# Minibinder substitutions against a MoaD/ThiS family protein

The target is a MoaD/ThiS family protein from Galbibacter sp.

Target sequence: MQVLLFGVTKDITSQDALDIPESENIMDVGQLKSYLKQKYPGLGQLSSLAVAVNSAYAEEDVQIKPTDELALIPPVSGG

Starting binder: SEEERWRKIESLKRMRKLLERIYGRVAAKLAAAGEADEEFERMLRTLKALIKEVDRELREAMAEAD

In silico complex, binder last:
């Protein structure tokens, strides 16, 4: 499962994209965000952190599959 | 290396296209609403800023290739 990173999320993780093992059993946007904030505490410090699934902003209950195109959308100014 | 630089350029182009697709979807939702929507407008400002950042990185990477 690959997640594309933009803006400050690249600085926090030191990566342009994350590869999440399928063994993590992440099944929705909410679980994805929880996993990432636990692994990278700096993401939890952001005023907001949105997820796009297949080029669309997604709420936390949206289900995700390993083949989905995922991106983190950080804030760019004040929260 | 030149190969590494070209891979970066292609990755940035892919990321820019992704951001542009998201921008277009939000812009279409705002237009369909027929009135101002502060949340959608904030999303568009965020996406525009990220696209500008990717464009700057892309121009820098292409200039180094010269």
């Amino acid at each position: 499962m690959q997640v594309l990173l933009f803006g400050v999320t690249k600085d926090i993780t030191s990566q342009d994209a994350l590869d999440i093992p399928e063994s993590e059993n992440i099944m929705d946007v909410g679980q994805l965000k929880s996993y990432l904030k636990q692994k990278y505490p700096g993401l939890g410090q952001l005023s907001s952190l949105a997820v796009a699934v297949n080029s669309a902003y997604a709420e936390e209950d949206v289900q995700i599959k390993p083949t989905d195109e995922l991106a983190l959308i950080p804030p760019v100014s004040g929260g | 290396s030149e190969e590494e630089r070209w891979r970066k350029i292609e990755s940035l182009k892919r990321m820019r296209k992704l951001l542009e697709r998201i921008y277009g979807r939000v812009a279409a939702k705002l237009a369909a609403a027929g009135e101002a929507d502060e949340e959608f407008e904030r999303m568009l400002r965020t996406l525009k800023a990220l696209i500008k950042e990717v464009d700057r990185e892309l121009r820098e990477a292409m200039a180094e290739a010269d």

All structures and outcomes here are computed predictions, not measurements.

## Round 1

In p.Arg14Lys/p.Leu19Ala/p.Leu47Tyr, the original Arg14 grazes target Gln2 and Leu4, Leu19 rests on target Phe6, and Leu47 brushes target Tyr57. When these substitutions enter the starting design, the first parent, predicted binding is greatly weakened. No reliable pose emerges. Lost cover over Phe6 or crowding by the new tyrosine may contribute.

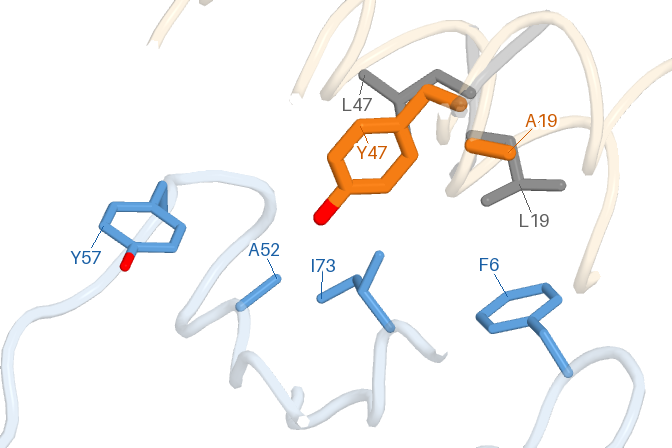
Binder p.Leu47Tyr/p.Leu19Ala near target Phe6 and Tyr57, with old side chains gray, new ones orange and target residues blue. Throughout, dashed lines are the polar contacts of just the one model drawn; the text follows the consensus of the predictions, so the two can differ.

## Round 2

In p.Leu18Met/p.Arg21Ala/p.Leu50Met, both original leucines touch target Phe6, while Arg21 hydrogen-bonds to target Ser55 and pairs with target Glu69. The predicted outcome for engagement is a large loss. The binder cannot be placed confidently. Alanine cannot replace arginine's polar bonds, though the flexible methionines may also matter.

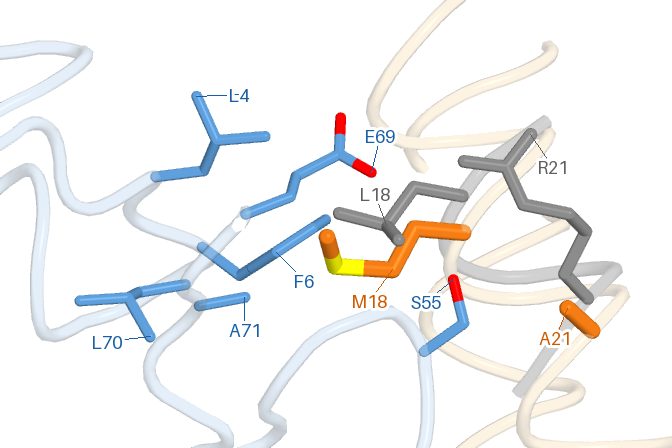
Binder p.Leu18Met/p.Arg21Ala beside target Phe6, Ser55 and Glu69.

## Round 3

This round evaluates p.Leu18Gln/p.Leu19Val/p.Val26Met, replacing leucines against target Phe6 and a valine against target Tyr57. This binder is predicted to bind far more weakly than the parent. Its pose is uncertain, but a polar amide and a shorter neighbour plausibly suit the Phe6 ring poorly.

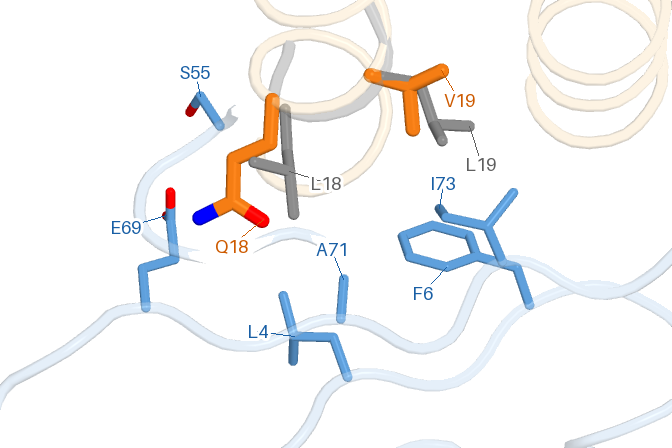
Binder p.Leu18Gln/p.Leu19Val, overlaid on the parent's pose, near target Leu4 and Phe6.

## Round 4

The set p.Leu18Val/p.Leu19Val/p.Met43Val changes the same leucines and Met43, which lies against target Tyr57. It makes the binder bind much worse in the prediction, with no dependable pose. Valines may reach too little of the aromatic surface and destabilize the helices.

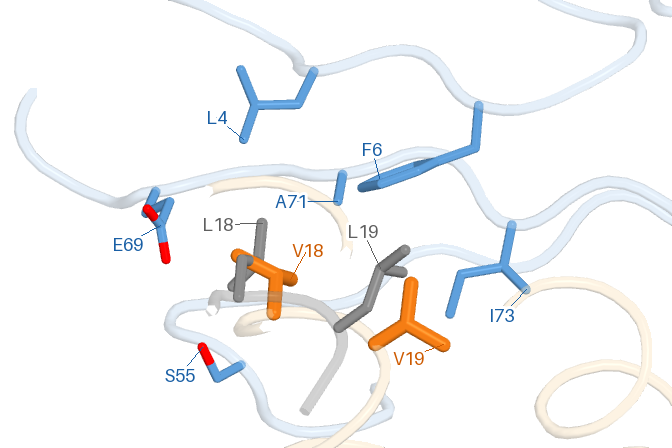
Binder p.Leu18Val/p.Leu19Val near target Phe6 and Ile73.

## Round 5

Before p.Leu18Ile/p.Met43Phe/p.Glu53Gln, Leu18 touches target Phe6, Ser55 and Glu69, Met43 meets target Tyr57, and Glu53 skims target Gly7. With these substitutions, modelled binding is weakened.

Ile18 retains only target Glu69. Phe43 reaches target Ala50, Tyr57 and Ile73, but binder Ile22 and Val26 lose Tyr57, and binder Leu50 loses target Pro74. The new packing seems to come at the expense of the old.

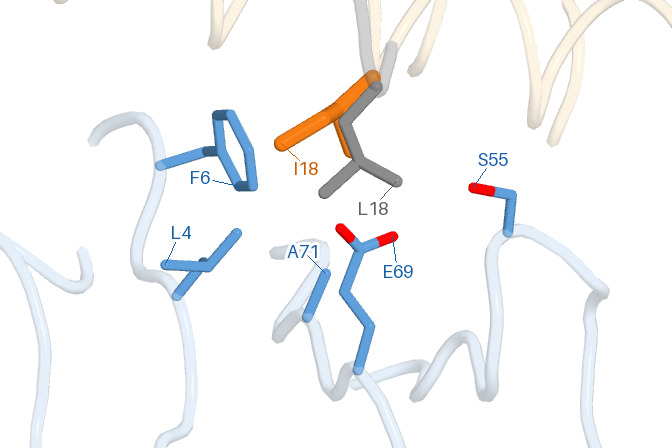
Binder p.Leu18Ile beside target Phe6, Ser55 and Glu69.

## Round 6

In p.Ala49Gly/p.Glu53Lys/p.Glu57Gln, the outgoing Ala49 touches target Val76, Glu53 grazes target Gly7, and Glu57 forms a salt bridge with target Lys10. The computed outcome is a large loss of engagement. Without a trustworthy pose, the missing negative charge and a helix-loosening glycine remain possible causes.

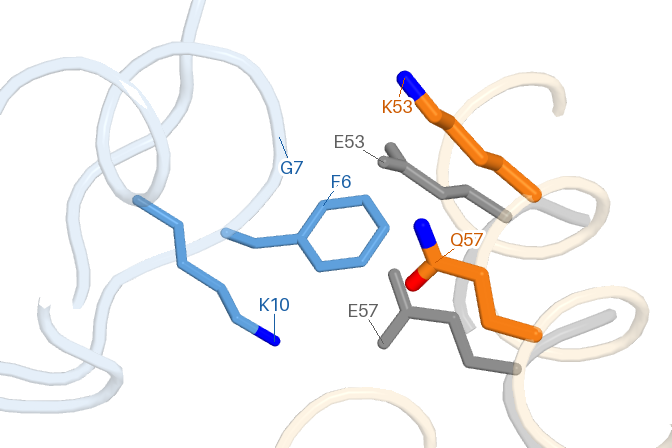
Binder p.Glu57Gln/p.Glu53Lys near target Gly7 and Lys10.

## Round 7

This round evaluates p.Glu4Ala/p.Met15Gln/p.Met43Gln. Glu4 has no lasting contact, while Met15 and Met43 rest on target Phe6 and Tyr57, respectively. This binder is predicted to bind more strongly and becomes the parent.

Both glutamines preserve the aromatic contacts, and Gln15 adds a hydrogen bond to target Lys10. Its amide plausibly suits a spot where a ring adjoins a charged group, although its contribution is not isolated.

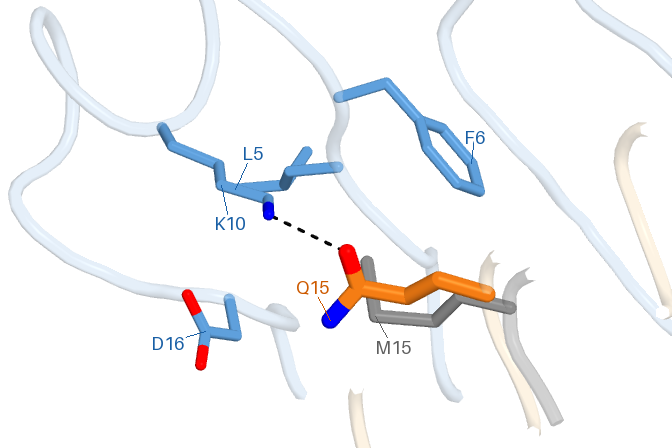
Binder p.Met15Gln beside target Phe6 and Lys10.

## Round 8

The set p.Gln43Ile/p.Glu53Asp/p.Glu57Val replaces residues that respectively touch target Tyr57, graze Gly7 and pair with Lys10. It makes predicted binding much worse.

Ile43 keeps its contact, but Asp53 and Val57 hold none. Target Tyr57 trades binder Ile22 and Val26 for Glu39 and Phe40. The lost salt bridge and rearranged packing may both contribute.

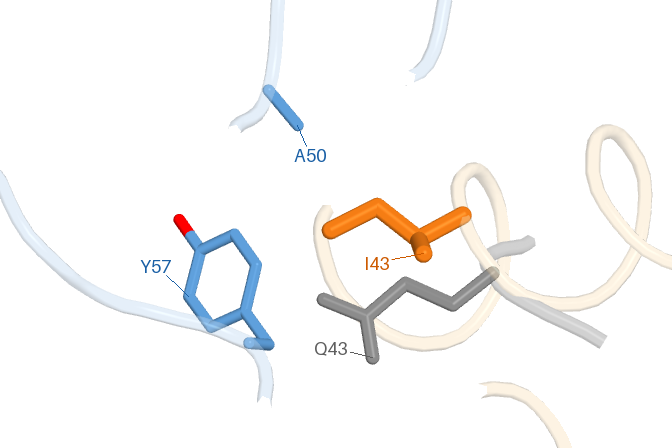
Binder p.Gln43Ile near target Ala50 and Tyr57.

## Round 9

Before p.Ile22Met/p.Ala49Thr/p.Asp66Gln, Ile22 touches target Ala52, Ser55 and Tyr57, Ala49 meets target Val76, and Asp66 has no stable partner. When these substitutions are introduced, predicted binding is improved, giving a new parent.

Met22 keeps those contacts and extends to target Ile73, while Thr49 stays on Val76. Binder Arg25 shifts its backbone hydrogen bond from target Asn54 to Ser55. Methionine's longer, unbranched chain may fit this largely nonpolar patch better, but credit could be shared.

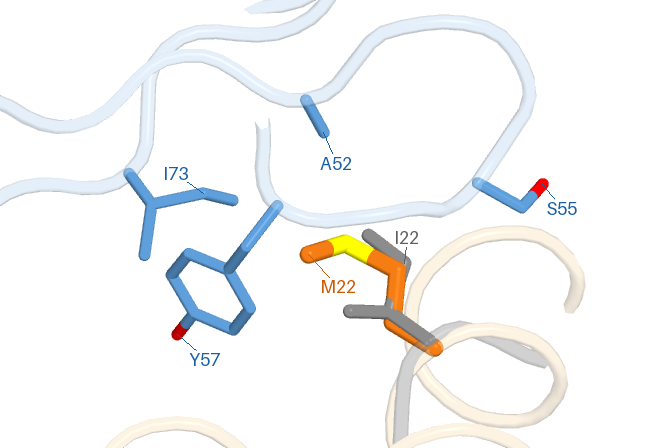
Binder p.Ile22Met among target Ala52, Tyr57 and Ile73.

## Round 10

In p.Lys8Arg/p.Leu18Phe/p.Arg25Ile, the outgoing Lys8 lacks steady contacts, Leu18 touches target Phe6, Glu69 and Ala71, and Arg25 engages target Ser55 and Ala56. The predicted outcome is essentially no change, so the parent stays.

Phe18 leaves target Phe6 but adds Leu4, Ala52 and Ser55. Ile25 loses the backbone hydrogen bond and target Ala56. Gains and losses may cancel.

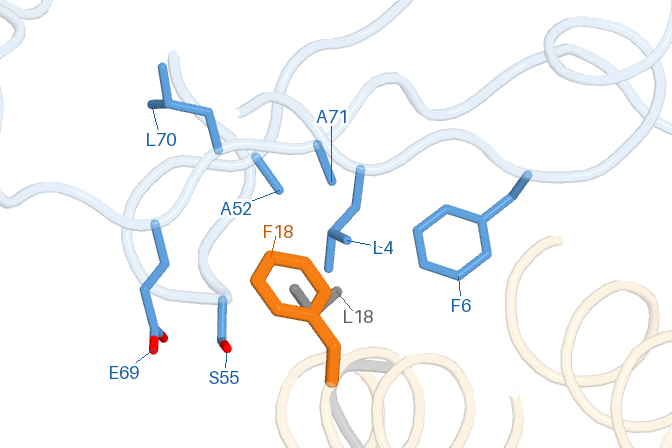
Binder p.Leu18Phe among target Leu4, Ala52 and Ala71.

## Round 11

This round evaluates p.Arg14Lys/p.Arg21Tyr/p.Arg25Gly. Arg14 skims target Gln2 and Leu4, Arg21 bonds to target Ser55 and Glu69, and Arg25 bonds to the Ser55 backbone. This binder is expected to bind more weakly than the parent.

Tyr21 merely rests on Ser55, while Lys14 and Gly25 make no lasting contact. Losing the polar bonds around this target loop is a likely cost.

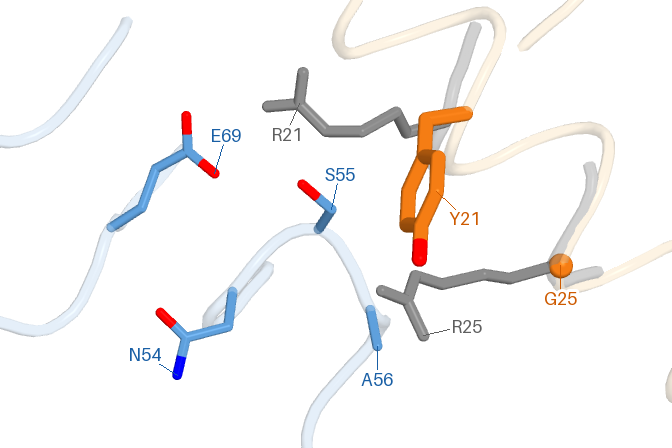
Binder p.Arg25Gly/p.Arg21Tyr beside target Ser55 and Glu69.

## Round 12

The set p.Glu10Arg/p.Arg14Lys/p.Leu47Ile replaces an unengaged glutamate, an arginine grazing target Gln2 and Leu4, and a leucine now against target Tyr57. It makes little difference to predicted binding and is not kept.

Lys14 hydrogen-bonds to Gln2 and leans on Leu4, and Ile47 retains Tyr57. Binder Arg25 loses its bond to the target backbone, perhaps offsetting the gain.

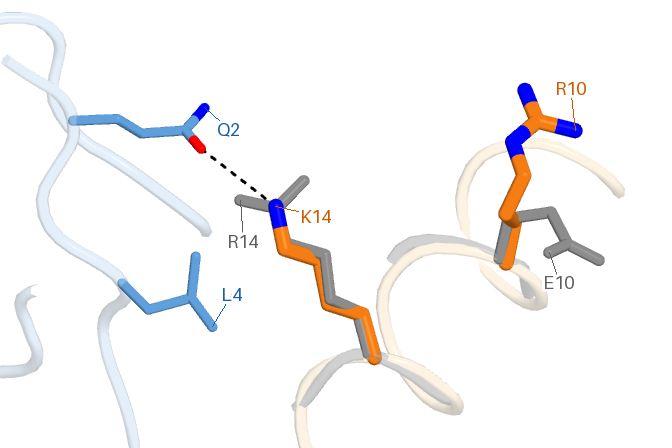
Binder p.Arg14Lys/p.Glu10Arg with target Gln2 and Leu4.

## Round 13

Before p.Arg14Lys/p.Gln43Ser/p.Glu53Val, Arg14 brushes target Gln2 and Leu4, Gln43 touches target Tyr57, and Glu53 skims target Gly7. With these substitutions in the parent, computed binding is weakened.

Ser43 retains Tyr57, while Lys14 and Val53 have no steady partners, so the previous round's lysine bond does not recur. These small contact changes do not clearly explain the loss.

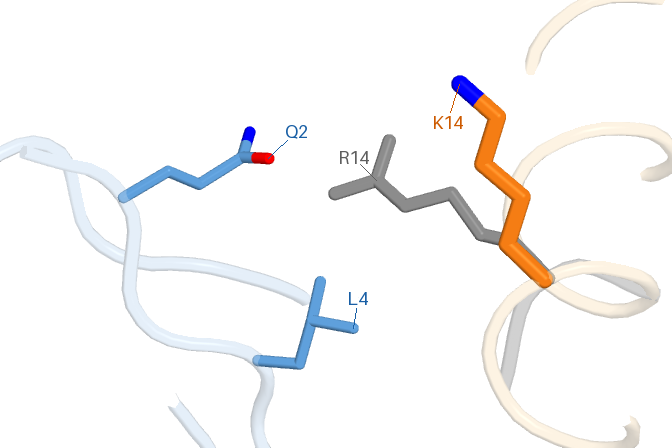
Binder p.Arg14Lys near target Gln2 and Leu4.

## Round 14

In p.Met22Ala/p.Gln43Pro/p.Glu57Arg, the original Met22 spans target Ala52, Ser55, Tyr57 and Ile73, Gln43 meets Tyr57, and Glu57 pairs with target Lys10. The modelled outcome is a large loss of engagement.

Ala22 only grazes Ser55, and Arg57 puts positive charge near Lys10. Pro43 still touches Tyr57 but may distort the second helix. Any of these could hurt.

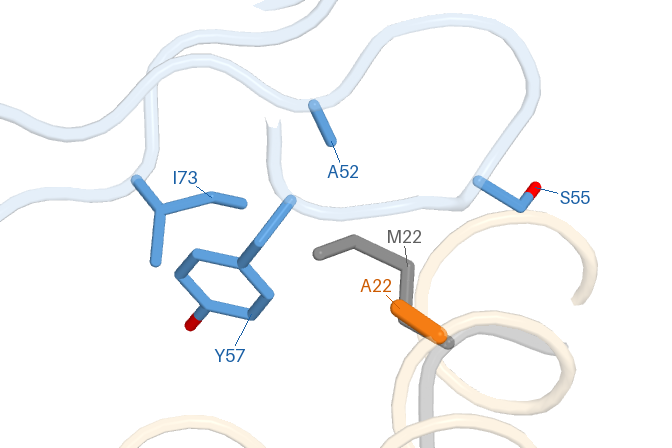
Binder p.Met22Ala near target Ala52, Ser55, Tyr57 and Ile73.

## Round 15

This round evaluates p.Arg14Ala/p.Met22Leu/p.Phe40Tyr. Arg14 brushes target Gln2 and Leu4, Met22 covers the patch around target Ala52, and Phe40 has no steady contact. This binder is predicted to bind more weakly than the parent.

Leu22 exchanges target Ser55 for Ala56, and Ala14 and Tyr40 are unengaged. Binder Arg25 loses Ala56, and binder Leu47 loses target Tyr57. Leucine's branching may disturb neighbouring packing, but the cause is unclear.

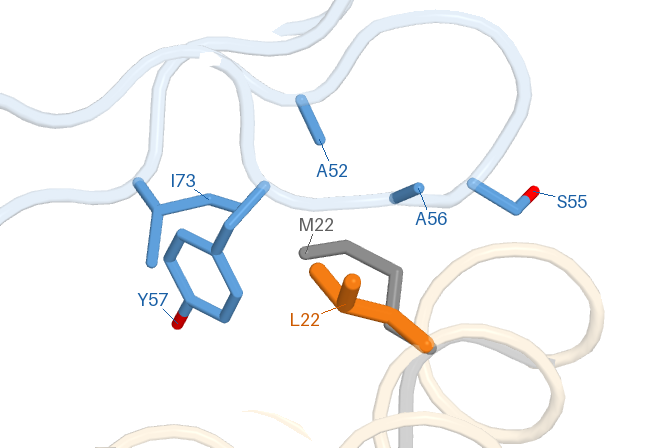
Binder p.Met22Leu among target Ala52, Ala56 and Ile73.

## Round 16

The set p.Lys8Arg/p.Ser11Ile/p.Leu18Phe replaces an unengaged lysine, a serine grazing target Asp16, and a leucine on target Phe6, Glu69 and Ala71. It makes the binder bind better in the prediction and is carried forward.

Arg8 forms a salt bridge with Asp16, and Ile11 rests against the same residue. Phe18 spreads over target Leu4, Ala52, Ser55, Glu69, Leu70 and Ala71. Binder Gln15 gains hydrogen bonds to the backbone of target Leu5 and Asp16. Round 10 also has Arg8 and Phe18, so the advantage appears to depend on adding Ile11, keeping Arg25, or both.

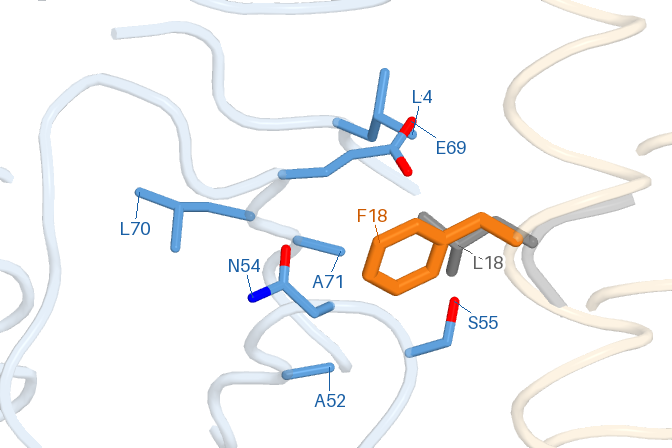
Binder p.Leu18Phe among target Leu4, Ala52, Leu70 and Ala71.

## Round 17

Before p.Ile11Val/p.Arg14Phe/p.Phe18Ile, Ile11 touches target Asp16, Arg14 now hydrogen-bonds to target Gln2, and Phe18 covers the target's strands. When these substitutions enter the parent, predicted binding is sharply weakened.

Val11 and binder Arg8 no longer pack against Asp16. Phe14 meets target Leu4 and Glu69 without the hydrogen bond. Ile18 retains only Glu69, as in round 5, suggesting that a side chain branched near the backbone fits poorly here.

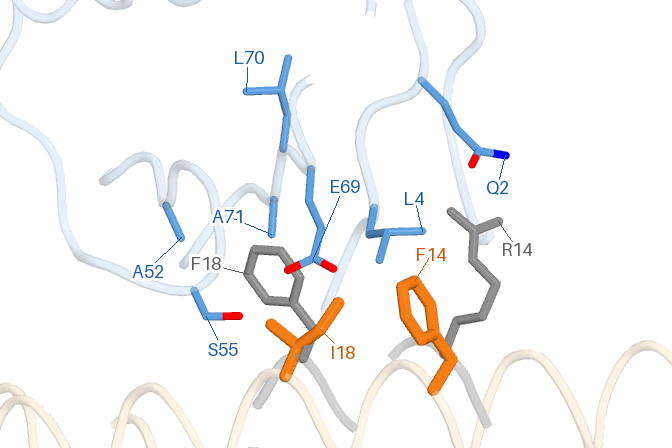
Binder p.Phe18Ile/p.Arg14Phe near target Gln2, Leu4 and Glu69.

## Round 18

In p.Arg14Ala/p.Gln15Asp/p.Asp37Ser, the outgoing Arg14 bonds to target Gln2, Gln15 bonds to target Leu5, Lys10 and Asp16, and Asp37 is unengaged. The predicted outcome for engagement is a loss.

Ala14 and Ser37 hold no contacts, and Asp15 keeps only packing against target Phe6. Aspartate is shorter and lacks glutamine's hydrogen-bond donor, which probably explains the vanished network, though losing Arg14 may also count.

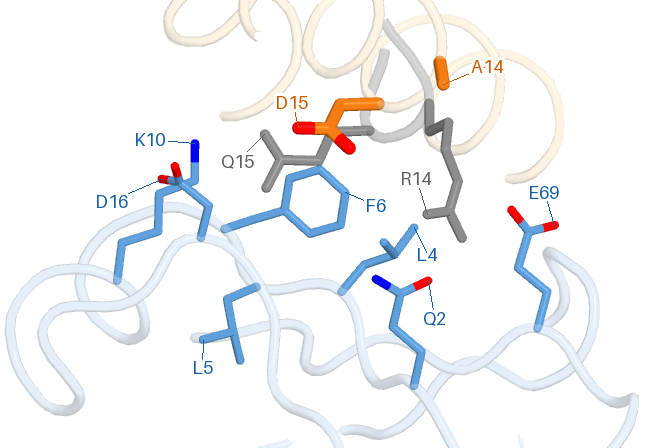
Binder p.Gln15Asp/p.Arg14Ala near target Gln2, Leu5, Lys10 and Asp16.

## Round 19

This round evaluates p.Arg8Phe/p.Phe18Met/p.Glu53Met. Arg8 pairs with target Asp16, Phe18 lies across the target's strands, and Glu53 skims target Gly7. This binder is expected to bind more weakly than the parent.

Phe8 touches Asp16 without a salt bridge, and binder Ile11 loses its contact there. Met18 gains target Phe6 but gives up Ala52 and Leu70, while Met53 remains marginal. Lost charge pairing and reduced strand coverage are plausible causes.

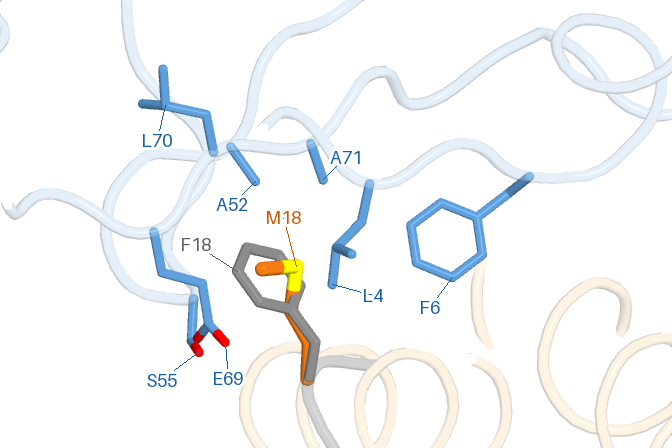
Binder p.Phe18Met among target Phe6, Ala52 and Leu70.

## What the predictions favor

The best design comes from round 16 and carries the substitutions of rounds 7, 9 and 16. It has a confidently modelled interface and is predicted to bind far better than the start.

Final binder: SEEARWRRIEILKRQRKFLERMYGRVAAKLAAAGEADEEFERQLRTLKTLIKEVDRELREAMAEAQ

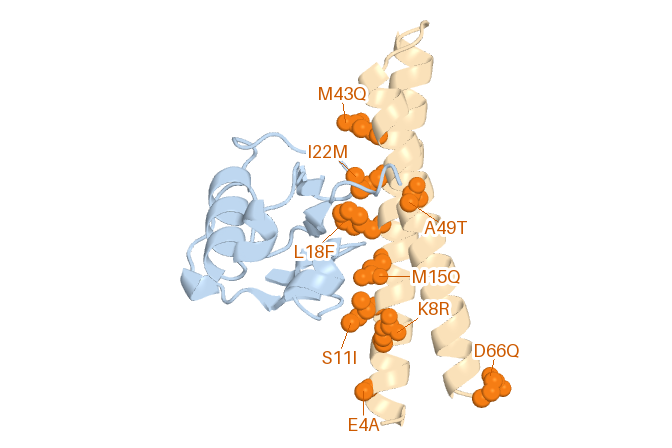
The final complex, with the target pale blue, the binder pale orange and side chains that differ from the start as orange spheres.

Because substitutions come in groups, preferences at single positions are inferences. The binder's first helix carries most of the interface. At its centre, the predictions favor an aromatic Phe18 across the target's strands, Leu19 against target Phe6, and a long, flexible Met22 reaching target Ile73. Binder Val26 and Gln43 meet target Tyr57, while binder Thr46, Thr49 and Leu50 cover target Val76.

Around this centre, they favor matched polar partners: Arg8, alongside nonpolar Ile11, at target Asp16; Gln15 bonding to the target backbone and Lys10; Arg21 and Arg25 at the target's Ser55 loop; and acidic Glu57 facing target Lys10.

They disfavor designs that shrink binder positions 19 or 22, put isoleucine or valine at 18, place aspartate at 15, remove the negative charge at 57, or introduce glycine or proline into the helices.